Designing a nanobody against Protein C10

A glutamine stands out on one helix of Protein C10 from Endopterygota, a polar side chain among methionine, valine and isoleucine neighbors. It formed part of the site where we followed a nanobody through rounds of mutation. Every structure and outcome here came from computation, and nothing was measured.

The target sequence: MSYLTNFTNETGKSILVDILKTINLAENSQKITEAKAIAGKEMIAMMQYVFPIVMQIQIDVIKNYGFAANREGLC

The starting nanobody: QVQLVESGGGLVQAGGSLRLSCVVSGSVPDFYPMGWYRQAPGKQRELVAAILPFFMTIYVDSVKGRFTISKDNAKKTVYLQMNSLKPEDTADYFCNLLWYSDDIVEVWGQGTQVTVSS

Numbering runs sequentially along each chain, without an antibody scheme. All mutations were in the nanobody, and each design was compared with the template, the best design up to that point.

1. The first design combined Phe54 to Ala, Ile58 to Tyr and Leu98 to Val. Its predicted affinity came out far behind the template's, with no reliable pose. In CDR2, Phe54 had rested on target Met47, Val50, Phe51 and Val54, and Ile58 on target Phe7; in CDR3, Leu98 had met target Leu16 and Val17. Losing the ring was plausibly costly, but three contacts were altered at once.

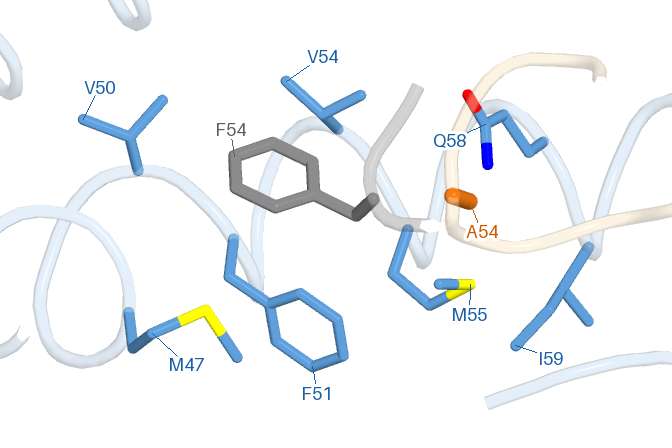
Phe54 to Ala, overlaid on the template pose near target Met47, Phe51 and Val54, with the old side chain gray, the new one orange and target residues blue. Here and below, any dashes link polar atoms that lie close in one sampled model; the text counts only contacts that most of the models share.

2. Our model estimated that Ile104 to Thr diminished binding. This CDR3 isoleucine had lain against target Val17, Leu20 and Lys21. The variant could not be placed confidently, but a smaller, more polar side chain probably covered that greasy surface less well.

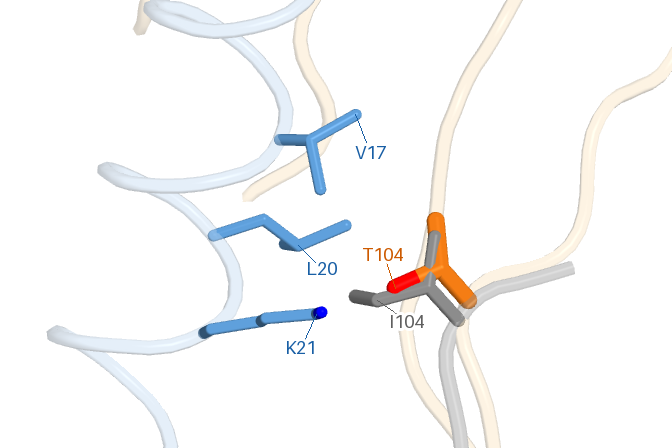
Ile104 to Thr beside target Val17, Leu20 and Lys21.

3. With Tyr59 to Leu in CDR2, predicted affinity was neither gained nor lost. The tyrosine had grazed target Leu4, while the leucine settled against target Tyr3. The ring seemed dispensable beside the target's N-terminal loop.

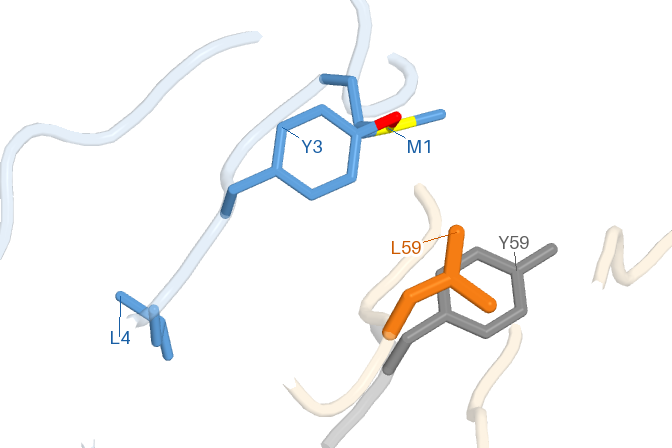
Tyr59 to Leu beside target Met1, Tyr3 and Leu4.

4. Phe55 to Tyr with Glu106 to Asp seemed to leave predicted affinity where it was. Position 55 in CDR2 went from no lasting contact to brushing target Met1. In CDR3, the shorter acid kept the salt bridge to target Lys13, suggesting that either length served.

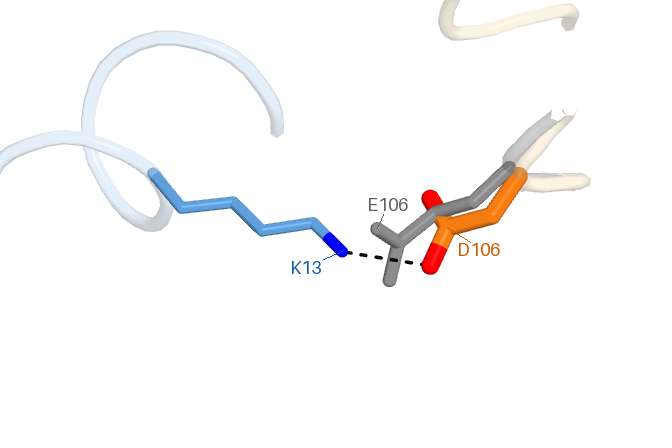
Glu106 to Asp beside target Lys13.

5. For Met56 to Leu with Leu98 to Asn, the predicted direction of binding was downward, and the pose was uncertain. Met56 in CDR2 had reached target Met55, Gln58 and Ile62. A branched replacement may have fitted poorly there, or asparagine may have suited target Leu16 and Val17 badly.

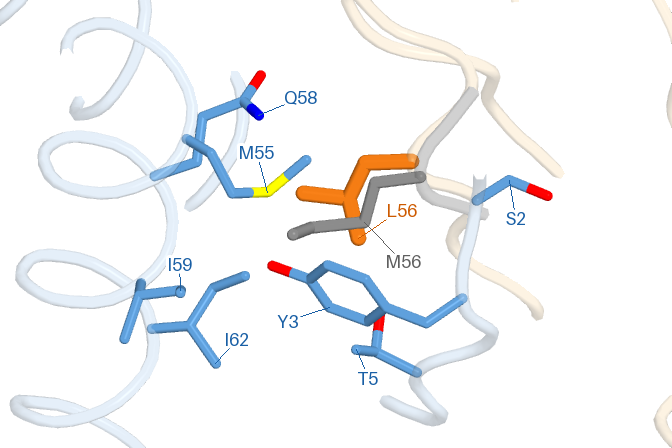
Met56 to Leu near target Met55, Gln58 and Ile62.

6. In the calculation, Phe54 to Leu with Ile58 to Val appeared to compromise binding. No dependable pose emerged. Both mutations kept hydrophobic character but reduced size, so the target's Phe51 patch, its Phe7, or both may have been left poorly covered.

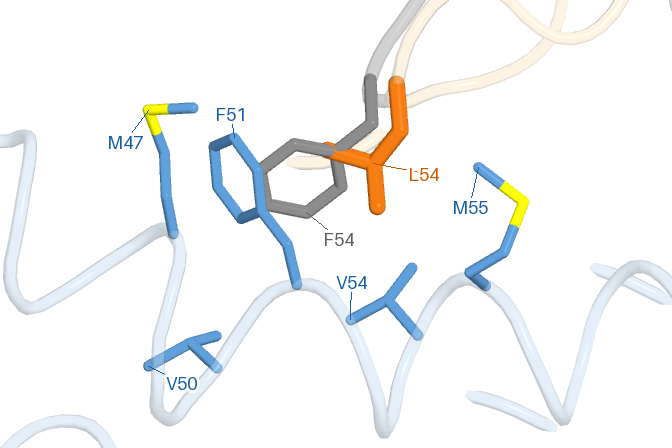
Phe54 to Leu beside target Met47, Val50, Phe51 and Val54.

7. With Pro53 to Asn, Phe54 to Leu and Tyr100 to Thr, modelled affinity fell far behind, and the placement was again unresolved. Pro53 in CDR2 had touched target Gln58 and hydrogen-bonded to it through the backbone. Tyr100 in CDR3 had covered target Leu20 and Asn24. Losing two aromatic rings and a loop-stiffening proline together left no single culprit.

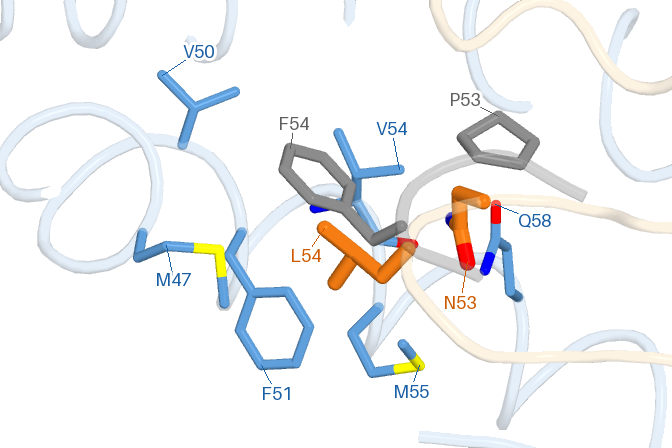
Phe54 to Leu and Pro53 to Asn, overlaid on the template pose near target Phe51, Val54 and Gln58.

8. The model estimated that Ile104 to Gln sharply diminished binding. It offered no trustworthy pose to replace the isoleucine's contacts with target Val17, Leu20 and Lys21. Glutamine is longer than threonine, yet both lost ground, which pointed to a need for nonpolar surface.

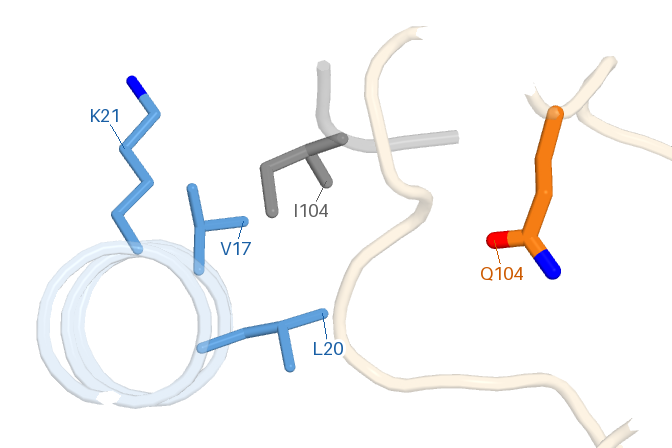
Ile104 to Gln, overlaid on the template pose beside target Val17, Leu20 and Lys21.

9. As a result of Phe55 to Asn and Tyr59 to Gly, predicted affinity was gained, and this design became the template. Position 55 still made no lasting contact. Gly59 only skimmed the target's N-terminal loop, but nanobody Leu47 and Val60 now met target Phe7, while Met56 left target Gln58. Removing the tyrosine may have let the loop approach, though neither mutation was tested alone.

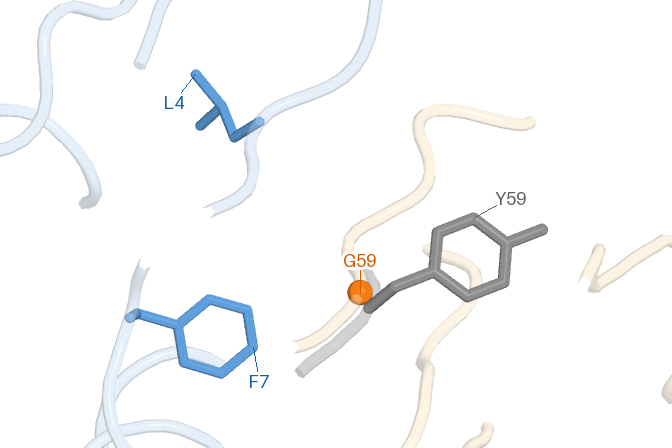
Tyr59 to Gly beside target Leu4 and Phe7.

10. Phe54 to Tyr, Ile58 to Leu and Asp103 to Gly apparently left predicted affinity higher, and all three were carried forward. Tyr54 kept target Met47, Phe51 and Val54 but lost Val50. Position 58 moved from target Phe7 to Ile62, and position 103 in CDR3 stayed clear of the interface. Nanobody Gly59 and Asp61 gained backbone hydrogen bonds to target Ser2 and Leu4, respectively. These may have helped, but no one mutation could be credited.

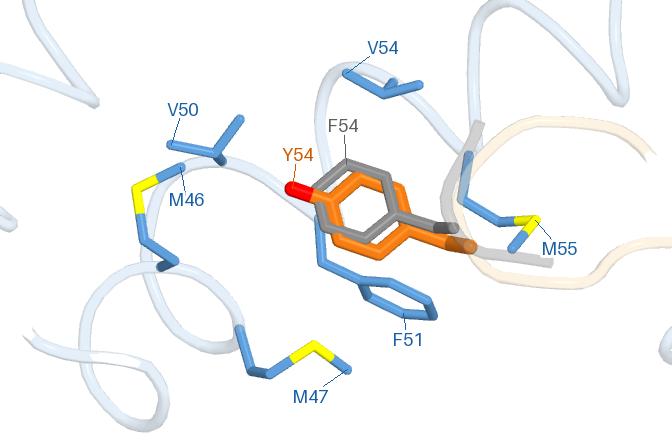
Phe54 to Tyr beside target Met47, Val50, Phe51 and Val54.

11. For Pro33 to Ile, computed binding moved upward, giving a new template. This CDR1 position kept target Leu16 and Leu20 and added Ile19, so the branched side chain probably filled that hydrophobic face more fully. Nanobody Leu58 also returned to target Phe7, although Gly59 lost its backbone bonds to the target's loop.

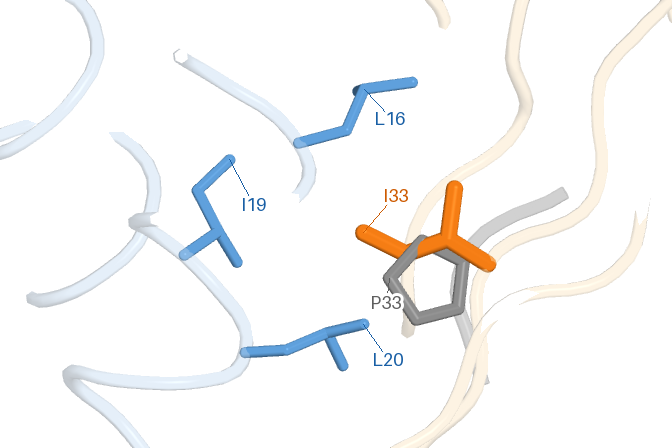
Pro33 to Ile beside target Leu16, Ile19 and Leu20.

12. In the prediction, Ala50 to Val, Leu58 to Ser and Tyr100 to Trp appeared neutral, so the template stayed. Position 50 in CDR2 remained on target Leu16. Ser58 traded target Phe7 for Leu74 and a hydrogen bond to the backbone of target Ser2. Trp100 added target Leu20 to Lys21 and Asn24, while nanobody Ile33 lost target Ile19. Gains and losses may have cancelled.

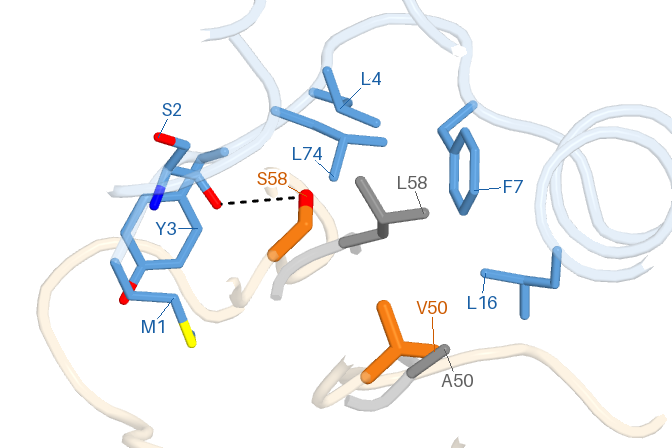
Leu58 to Ser and Ala50 to Val near target Ser2, Phe7, Leu16 and Leu74.

13. With Tyr54 to Asp and Ile104 to Ala, predicted affinity came out behind. Asp54 left target Met47 and hydrogen-bonded to target Gln58, which lost its bond to nanobody Pro53. Ala104 kept only target Val17, giving up Leu20 and Lys21. A charge beside target Phe51 and reduced hydrophobic cover were both plausible costs.

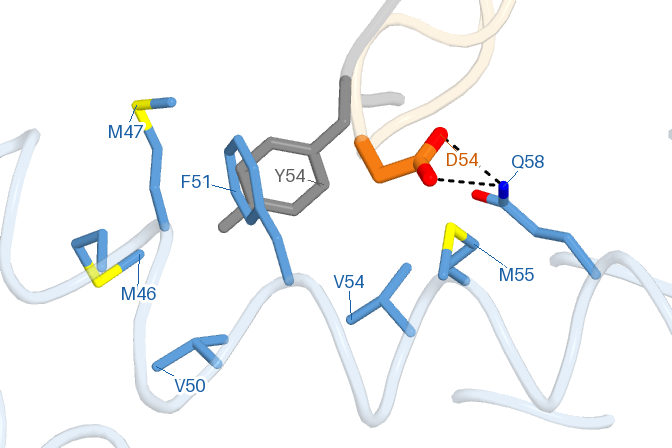
Tyr54 to Asp near target Met47, Phe51 and Gln58.

14. Our model estimated that Ile33 to Met with Gly59 to Thr greatly weakened binding. Methionine still reached target Leu16, Ile19 and Leu20, while threonine brushed only Phe7 of the target's loop. Nanobody Phe31, Leu52 and Met56 lost target Ile23, Ile19 and Ile59, respectively, although the latter two found other partners. These shifts did not readily explain so large a drop.

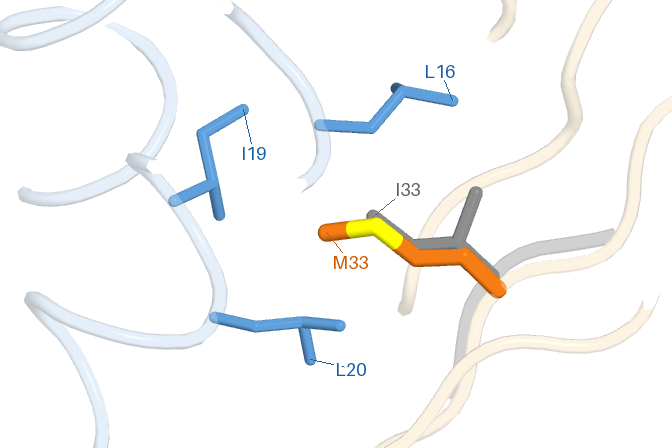
Ile33 to Met beside target Leu16, Ile19 and Leu20.

15. With Leu52 to Gln and Met56 to Leu, a great deal of predicted affinity was lost. Position 52 in CDR2 gave up target Ile19 and hydrogen-bonded to target Gln58, which again lost its bond to nanobody Pro53. Leu56 kept target Met55 but exchanged Ile59 for Phe51, Val54 and Gln58. The new contacts apparently failed to repay the old ones.

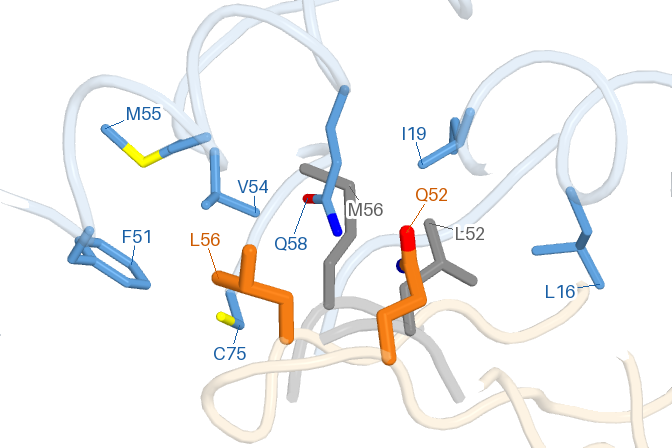
Met56 to Leu and Leu52 to Gln near target Ile19, Met55 and Gln58.

16. Leu52 to Gly, Thr57 to Tyr and Gly59 to Asp seemed to leave modelled affinity much lower. Gly52 lost target Ile19 and scarcely reached Gln58. Tyr57 in CDR2 went from skimming the target's loop to resting on its Met1, while Asp59 touched that loop only lightly. Removing Leu52 or crowding position 59 could each have contributed.

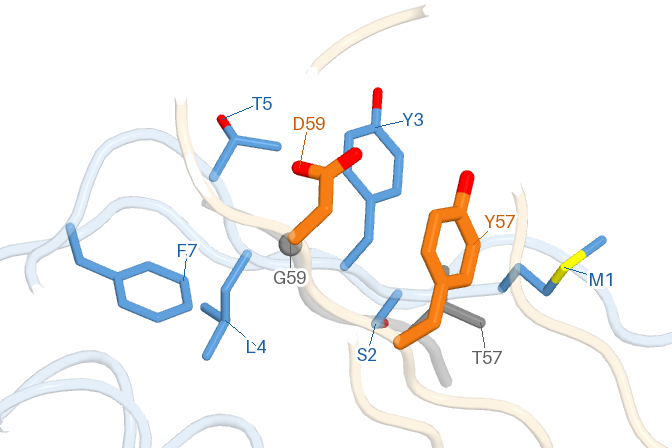
Thr57 to Tyr and Gly59 to Asp near target Met1, Leu4 and Phe7.

17. For Pro53 to Leu, computed binding moved neither up nor down. Leucine kept the backbone hydrogen bond to target Gln58 and added target Ile23 and Val54, while nanobody Leu58 lost target Phe7. Proline itself was apparently not required for that bond.

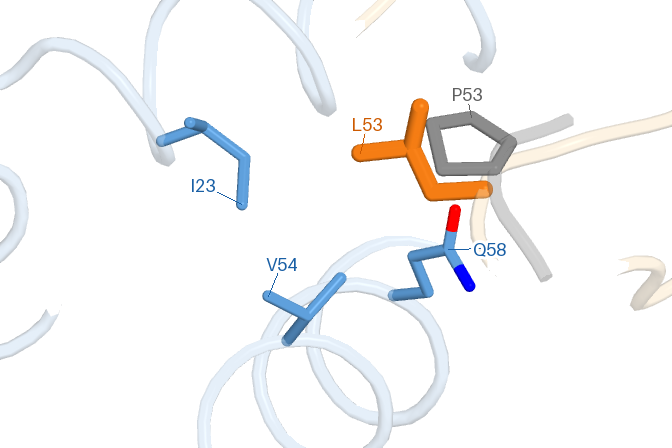
Pro53 to Leu beside target Ile23, Val54 and Gln58.

18. By the calculation, Tyr54 to Phe with Leu98 to Gln appeared neutral for binding. Phenylalanine regained target Val50, while position 98 left target Lys13 and only grazed Leu16, Val17 and Leu20. Unless the effects offset each other, the tyrosine's hydroxyl mattered little.

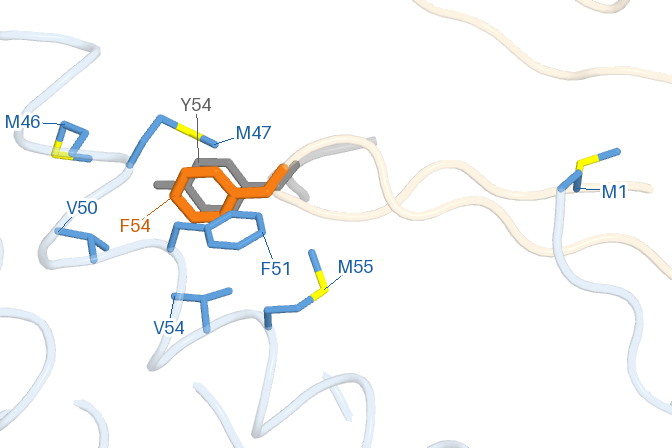
Tyr54 to Phe beside target Met47, Val50, Phe51 and Val54.

The best overall was design 11, confidently placed and predicted to bind far better than the start. It carried Pro33 to Ile, Phe54 to Tyr, Phe55 to Asn, Ile58 to Leu, Tyr59 to Gly and Asp103 to Gly.

The final sequence: QVQLVESGGGLVQAGGSLRLSCVVSGSVPDFYIMGWYRQAPGKQRELVAAILPYNMTLGVDSVKGRFTISKDNAKKTVYLQMNSLKPEDTADYFCNLLWYSDGIVEVWGQGTQVTVSS

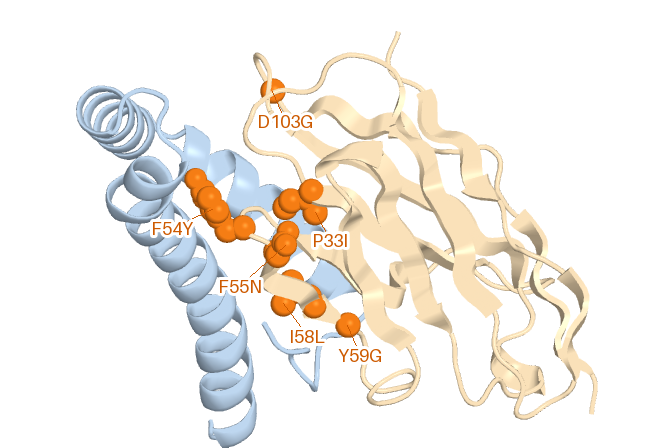
The whole final complex, with the target pale blue, the nanobody pale orange and side chains that differ from the start as orange spheres.

So what did this target want? The predictions favored hydrophobic cover on its helices, most clearly isoleucine at nanobody position 33, over target Leu16, Ile19 and Leu20, and at 104, over target Val17, Leu20 and Lys21. Evidence from combined mutations also favored an aromatic ring at 54 against target Phe51, leucine at 52, methionine at 56 and glycine at 59 beside the target's N-terminal loop.

Around that core, the best design kept nanobody Phe31 on target Ile23 and Ile32, a backbone bond from position 53 to target Gln58, and acids at 30 and 106 paired with target Lys36 and Lys13. The predictions argued against polar side chains at 104 and, less directly, against nonaromatic ones at 54 or trading hydrophobic contacts for a side-chain hydrogen bond to target Gln58.